Scientist: The target is an Azospirillum excisionase: MAKVDHKQPAPEPPRIEKAGYSVPEFCYGAGIGRSKAYELMGDGLIRFVTVGRRRIITDSPAEFLARVASNTGG

The starting binder is a nanobody: QVQLVESGGGSVQAGGSLRLSCAASGSTFSNYITGWFRQAPGKEREGVAALTRRGKPIYYADSVKGRFTVSLDNAKNTVYLQMNSLKPEDTALYYCAAVPPGVITFGNPAYYAYWGQGTQVTVSA

Computed backbone of the complex, before any changes:
């Protein structure tokens, strides 16, 4: 029988990184309400593009939360 | 695009006030996050204050909170830094900087794309 001790797990397959978030997706990922998301877009504190009638947020929830953390310490 | 020119620097005694101006041409401040930065001799450039594209203050360094106020006059396409209760430690070359909207660290100069040439503030004891 082949030795199974200490064998590394198979590598995860490559994945395409998520480049855009719908407003509901961004709100879910960042833990904020829709009102706050629209305020942030209007203030220019998160980026978005418009595709048809939809806004697609192009900053990630993780980047946003890291900004909040770094800006609290001044 | 945007060109930034600071003015209003000068010499003042401790406890005094100055108002710095940053005039934009080639574009409007409503297209940018705007920050004020300063650099004293021998020190790294540090963030002082920042405001949103709508003119909402979003950042002040701890060392200036309660003393400095950032604001926007859209009609004049000018950002101001009102500096009250000045201290010798505030002596520096002050810069205005702008960056297109996005997720940034407001006090980190590496995020800002457009810079003025700076205006000197000197505070004597």
């Amino acid at each position: 029988m082949a030795k199974v001790d200490h064998k590394q797990p198979a590598p995860e397959p490559p994945r395409i990184e998520k480049a855009g978030y719908s407003v509901p997706e961004f709100c879910y990922g960042a833990g904020i309400g829709r009102s706050k998301a629209y305020e942030l877009m209007g203030d220019g504190l998160i980026r978005f593009v418009t595709v048809g009638r939809r806004r697609i947020i192009t900053d990630s929830p993780a980047e946003f939360l890291a900004r909040v953390a770094s800006n609290t310490g001044g | 695009q945007v060109q930034l020119v600071e003015s209003g620097g000068g010499s003042v005694q401790a406890g005094g006030s100055l108002r710095l101006s940053c005039a934009a041409s080639g574009s409007t401040f409503s297209n940018y996050i705007t920050g004020w930065f300063r650099q004293a001799p021998g020190k790294e450039r540090e963030g002082v204050a920042a405001l949103t594209r709508r003119g909402k203050p979003i950042y002040y360094a701890d060392s200036v909170k309660g003393r400095f106020t950032v604001s926007l006059d859209n009609a004049k396409n000018t950002v101001y830094l009102q500096m009250n209760s000045l201290k010798p430690e505030d002596t520096a070359l002050y810069y205005c900087a702008a960056v297109p909207p996005g997720v940034i660290t407001f006090g980190n100069p590496a995020y800002y794309a457009y810079w003025g040439q700076g205006t000197q503030v000197t505070v004597s004891a």

Numbering sequentially along each chain, where do they meet?

Colleague: Nothing here is measured; structures and binding effects alike are computed. The binder's CDR2 loop meets the target's Gly42 to Leu45 stretch and forms salt bridges with its Glu39 and Asp43. CDR3 reaches from target Gly44 across Asp59, Phe64 and Arg67 to Asn71, making several backbone hydrogen bonds.

Scientist: Is predicted binding preserved, improved or reduced after mutating the binder's Arg54 to Val, Tyr59 to Trp and Gly102 to Leu?

Colleague: Greatly reduced, with no reliable pose. Valine cannot keep Arg54's salt bridge to target Asp43, and leucine may crowd the backbone bond to target Gly44. The individual effects are inseparable, and the starting design remains the current lead.

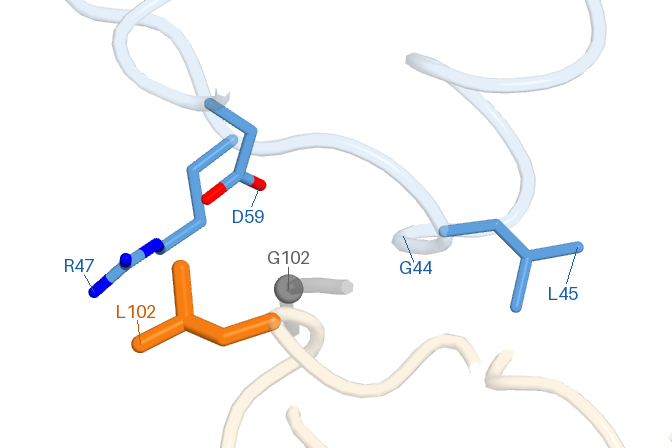
Gly102 to Leu overlaid on the earlier pose, with the old side chain gray, the new orange, and target Gly44, Leu45, Arg47 and Asp59 blue. Throughout, dashed lines are the polar contacts of just the one model drawn; the discussion ignores those that don't recur across predictions.

Scientist: Is Val103 to Ala likely to harm binding?

Colleague: No, it is predicted to help. Valine touches target Ile46, Asp59, Glu63, Phe64 and Arg67. Alanine gives up Ile46 and Glu63 but adds a backbone hydrogen bond with target Leu45, perhaps because a smaller side chain lets the loop settle closer. This variant becomes the current lead.

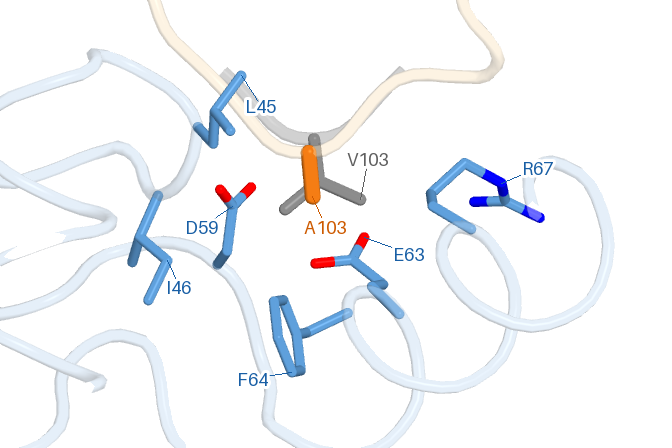
Val103 to Ala beside target Leu45, Asp59, Phe64 and Arg67.

Scientist: With Ala103 carried forward, is Tyr59 to Glu expected to enhance or reduce affinity?

Colleague: It is expected to reduce it sharply, and no dependable pose emerges. Binder Tyr59 has no consistent target contact, so the contacts don't explain this.

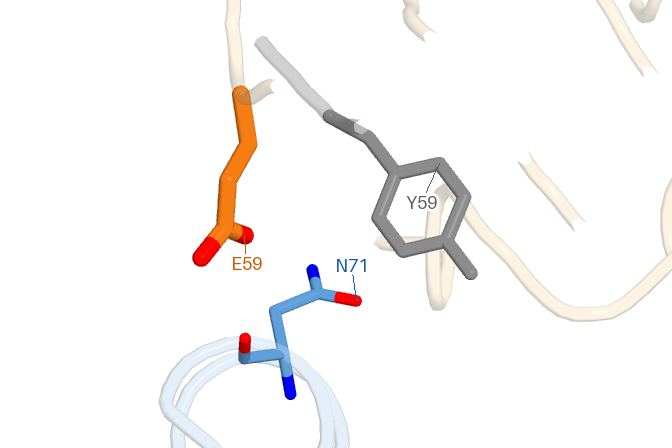
Tyr59 to Glu near target Asn71.

Scientist: Does modelled binding survive Arg54 to Lys, Tyr59 to Glu and Phe106 to Leu intact?

Colleague: No, it weakens greatly, and the placement is uncertain. Lysine keeps the charge but may miss arginine's hydrogen bond to target Gly42, while leucine offers target Leu45 less surface. However, Glu59 alone already causes a large predicted loss.

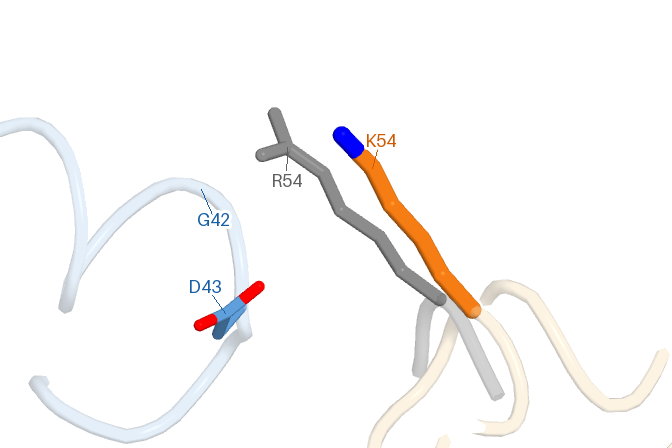
Arg54 to Lys overlaid on the earlier pose, with target Gly42 and Asp43.

Scientist: What happens to binding in the Arg54 to Ser variant?

Colleague: It is predicted to fall steeply, with no settled pose. Arginine both bonds to the backbone of target Gly42 and pairs with Asp43. Short, neutral serine probably cannot replace that combination.

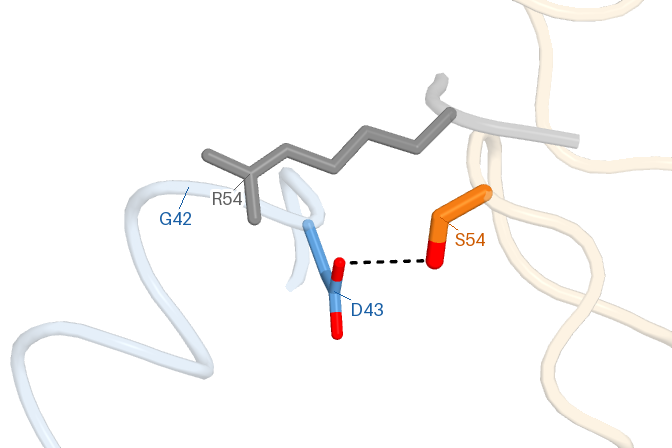
Arg54 to Ser beside target Gly42 and Asp43.

Scientist: Does combining Tyr32 to Phe, Arg53 to Ile and Tyr59 to Glu sacrifice predicted strength?

Colleague: Yes, a great deal. Ile53 keeps the backbone bond with target Asp43 but loses arginine's bond to Gly42. Glu59 only grazes target Asn71, and neither residue at binder position 32 makes steady contact. Binder Thr52 and Ala103 also lose their contacts with target Leu45, though Ala103 gains a bond to Arg67. No single mutation can be blamed.

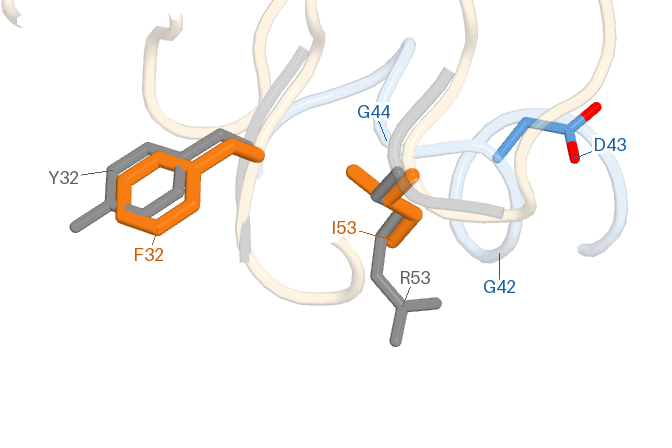
Arg53 to Ile and Tyr32 to Phe, with target Gly42, Asp43 and Gly44.

Scientist: Is computed binding preserved, improved or reduced following Thr52 to Tyr?

Colleague: Much reduced, without a trustworthy pose. Threonine rests against target Asp43 and Leu45, where an aromatic ring may not fit.

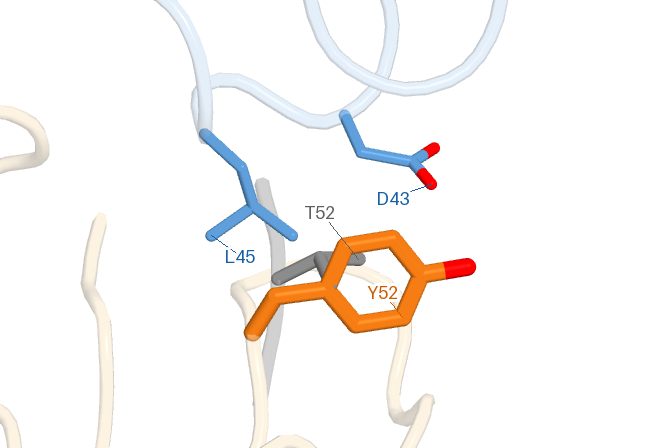
Thr52 to Tyr beside target Asp43 and Leu45.

Scientist: Is Thr52 to Gln likely to be harmful?

Colleague: Yes, the predicted harm is large, and the pose is again unresolved. Glutamine is polar like threonine but longer, so both replacements suggest limited room beside target Asp43 and Leu45.

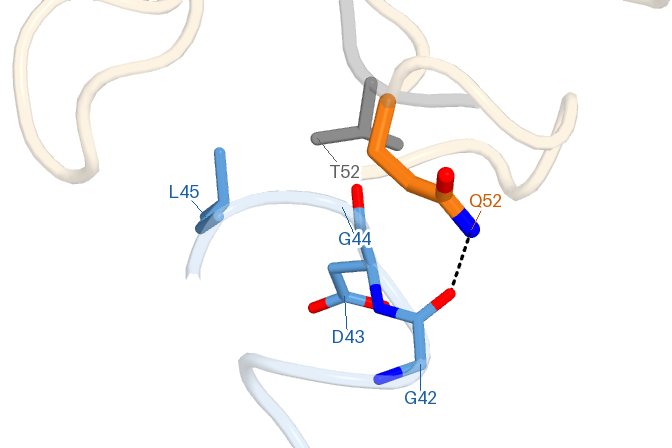
Thr52 to Gln with target Gly42 through Leu45.

Scientist: Should we expect Gly102 to Lys to raise or lower affinity?

Colleague: We should expect it to fall substantially, with no clear docking. Glycine bonds backbone to backbone with target Gly44, a close approach that a side chain may obstruct.

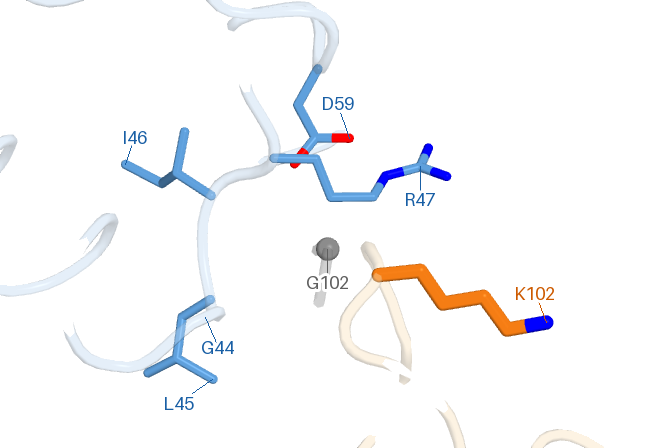
Gly102 to Lys near target Gly44, Arg47 and Asp59.

Scientist: Does predicted binding withstand Ile58 to Val, Ala103 to Ile and Tyr111 to Asn?

Colleague: No, it weakens severely, and the pose is uncertain. In the current lead, Ile58 only brushes target Leu45, while Tyr111 lies against target Arg67 and hydrogen bonds to it. Losing that ring or restoring bulk at binder position 103 could each matter.

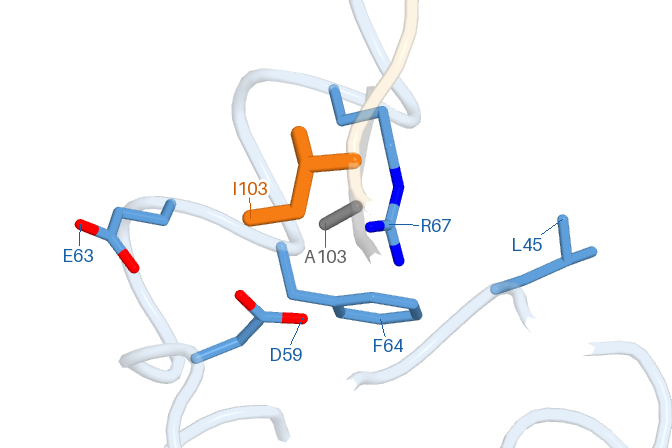
Ala103 to Ile among target Leu45, Asp59, Phe64 and Arg67.

Scientist: What happens with Ile104 to Leu, Phe106 to Arg and Tyr111 to Asn?

Colleague: Modelled binding drops sharply, leaving no convincing pose. The binder's backbone at 104 and 106 normally bonds to target Asn71. Arginine may put a charge against the target's hydrophobic Leu45, and the Tyr111 ring is again missing, so the cause is ambiguous.

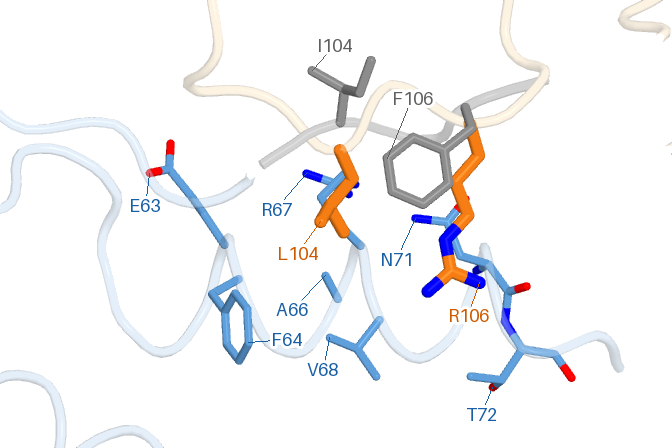
Ile104 to Leu and Phe106 to Arg overlaid on the earlier pose, with target Phe64, Arg67 and Asn71.

Scientist: Do Arg53 to Tyr, Lys56 to Tyr and Phe106 to Met cost binding strength?

Colleague: Yes, the predicted cost is heavy, and no firm pose appears. Tyrosine cannot reproduce Lys56's salt bridges with target Glu39 and Asp43. That plausibly contributes, but the other two mutations also alter contact residues.

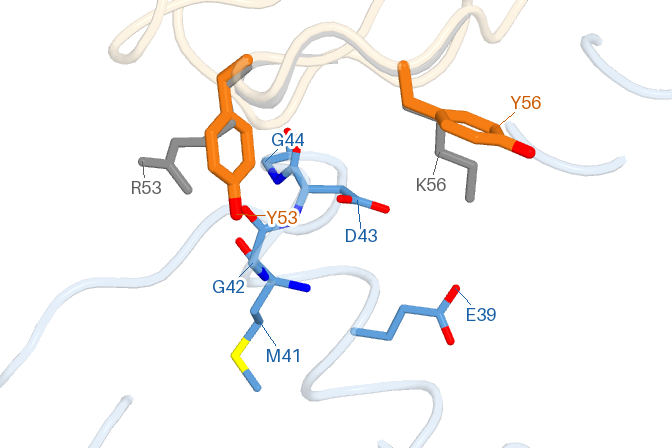
Arg53 to Tyr and Lys56 to Tyr overlaid on the earlier pose, with target Glu39, Gly42 and Asp43.

Scientist: Do Gly102 to Ser, Ala103 to Gly and Tyr111 to Ile preserve, improve or reduce predicted binding?

Colleague: They reduce it greatly, and the placement is unreliable. Glycine removes the methyl group touching target Asp59, Phe64 and Arg67, and may loosen the loop. Serine could also crowd target Gly44, and isoleucine lacks tyrosine's hydroxyl for bonding.

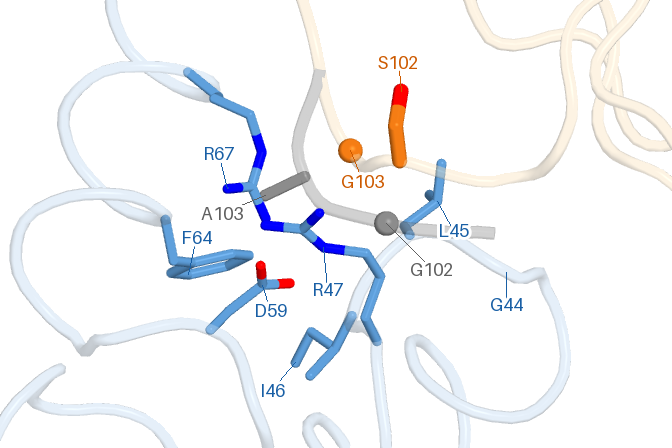
Ala103 to Gly and Gly102 to Ser, with target Gly44, Asp59, Phe64 and Arg67.

Scientist: Is Arg54 to Tyr likely to hurt binding?

Colleague: Yes, it is predicted to hurt badly, with no credible pose. Tyrosine is large and can hydrogen bond, but is uncharged. Alongside serine, it suggests that the salt bridge to target Asp43 matters more than bulk.

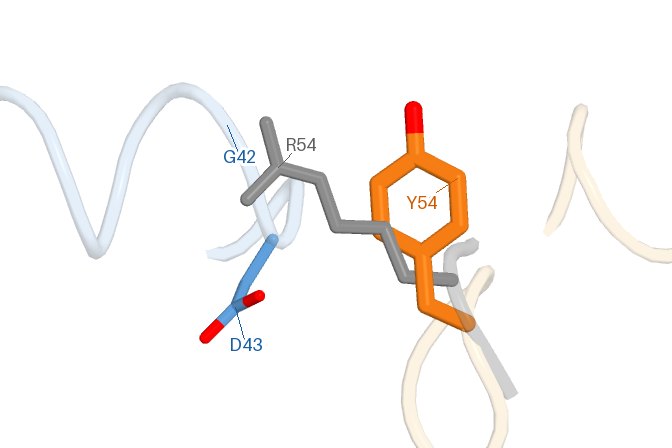
Arg54 to Tyr beside target Gly42 and Asp43.

Scientist: Are Ile58 to Leu, Pro101 to Ile and Gly102 to Tyr expected to enhance or reduce affinity?

Colleague: A large reduction is expected, and the pose is undetermined. Pro101 and Gly102 both meet target Gly44, so replacing them may distort the loop there, though neither is separated from the Ile58 mutation.

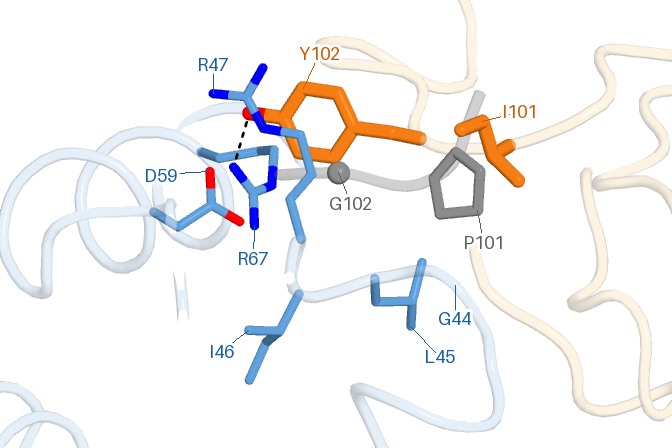
Gly102 to Tyr and Pro101 to Ile, with target Gly44, Leu45 and Arg47.

Scientist: Does modelled binding survive Arg53 to Ile, Tyr59 to Glu and Phe106 to Leu intact?

Colleague: Yes, and it improves, making this the current lead. Ile53 lies along target Gly42 to Gly44. Glu59 now touches target Asn71 and hydrogen bonds to Thr72 and the backbones of Thr72 and Gly73. Leu106 gives up target Leu45 but holds Asn71. Binder Ala103 and Thr105 gain backbone bonds to target Arg67, while Thr105 loses its bond to Ser70.

Each mutation also appears in a much poorer variant, so the benefit seems to depend on the combination. Perhaps the smaller Leu106 lets the target's tail approach Glu59.

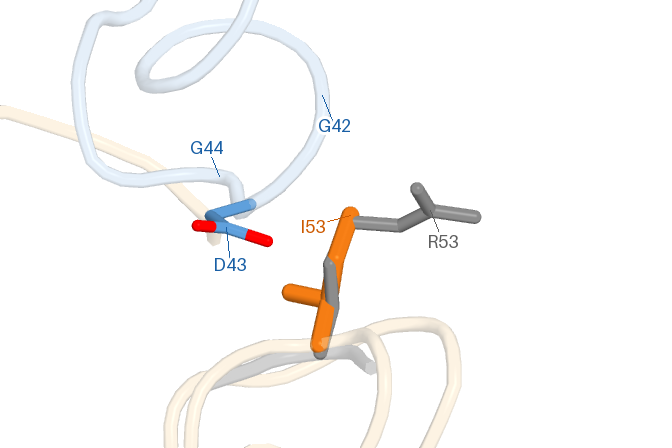
Arg53 to Ile beside target Gly42, Asp43 and Gly44.

Scientist: Which design is best overall?

Colleague: The one carrying Arg53 to Ile, Tyr59 to Glu, Val103 to Ala and Phe106 to Leu. It is predicted to be far better than the start, with moderate confidence in its interface.

Its sequence is: QVQLVESGGGSVQAGGSLRLSCAASGSTFSNYITGWFRQAPGKEREGVAALTIRGKPIEYADSVKGRFTVSLDNAKNTVYLQMNSLKPEDTALYYCAAVPPGAITLGNPAYYAYWGQGTQVTVSA

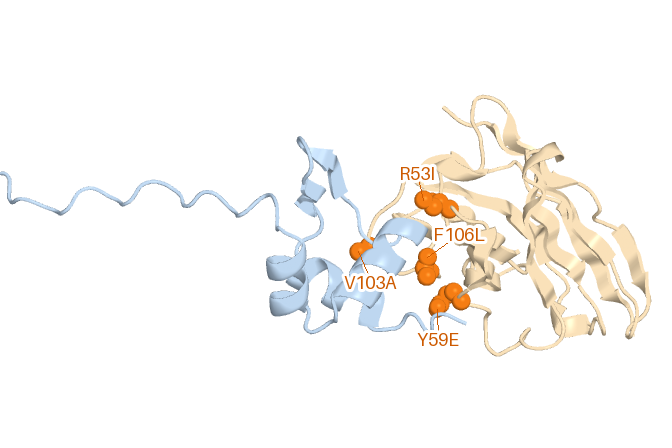
The whole final complex, with the target pale blue, the binder pale orange and the mutated side chains as orange spheres.

Scientist: What does this target want from a binder?

Colleague: In CDR2, the predictions favor positive Arg54 and Lys56 facing the target's acidic patch at Glu39 and Asp43, with compact Thr52 alongside. In CDR3, they favor Pro101, Gly102 and a small Ala103, which seem to let the backbone bond with target Gly44, Leu45 and Asp59. Binder residues 104 to 106 add backbone bonds to target Arg67 and Asn71. Aromatic Tyr111 also rests on Arg67, though its contribution is never isolated.

They favor hydrophobic Ile53 and Leu106 with hydrogen-bonding Glu59 as a set. They argue against introducing Glu59 alone, replacing Arg54, or adding bulk at binder positions 52, 102 and 103.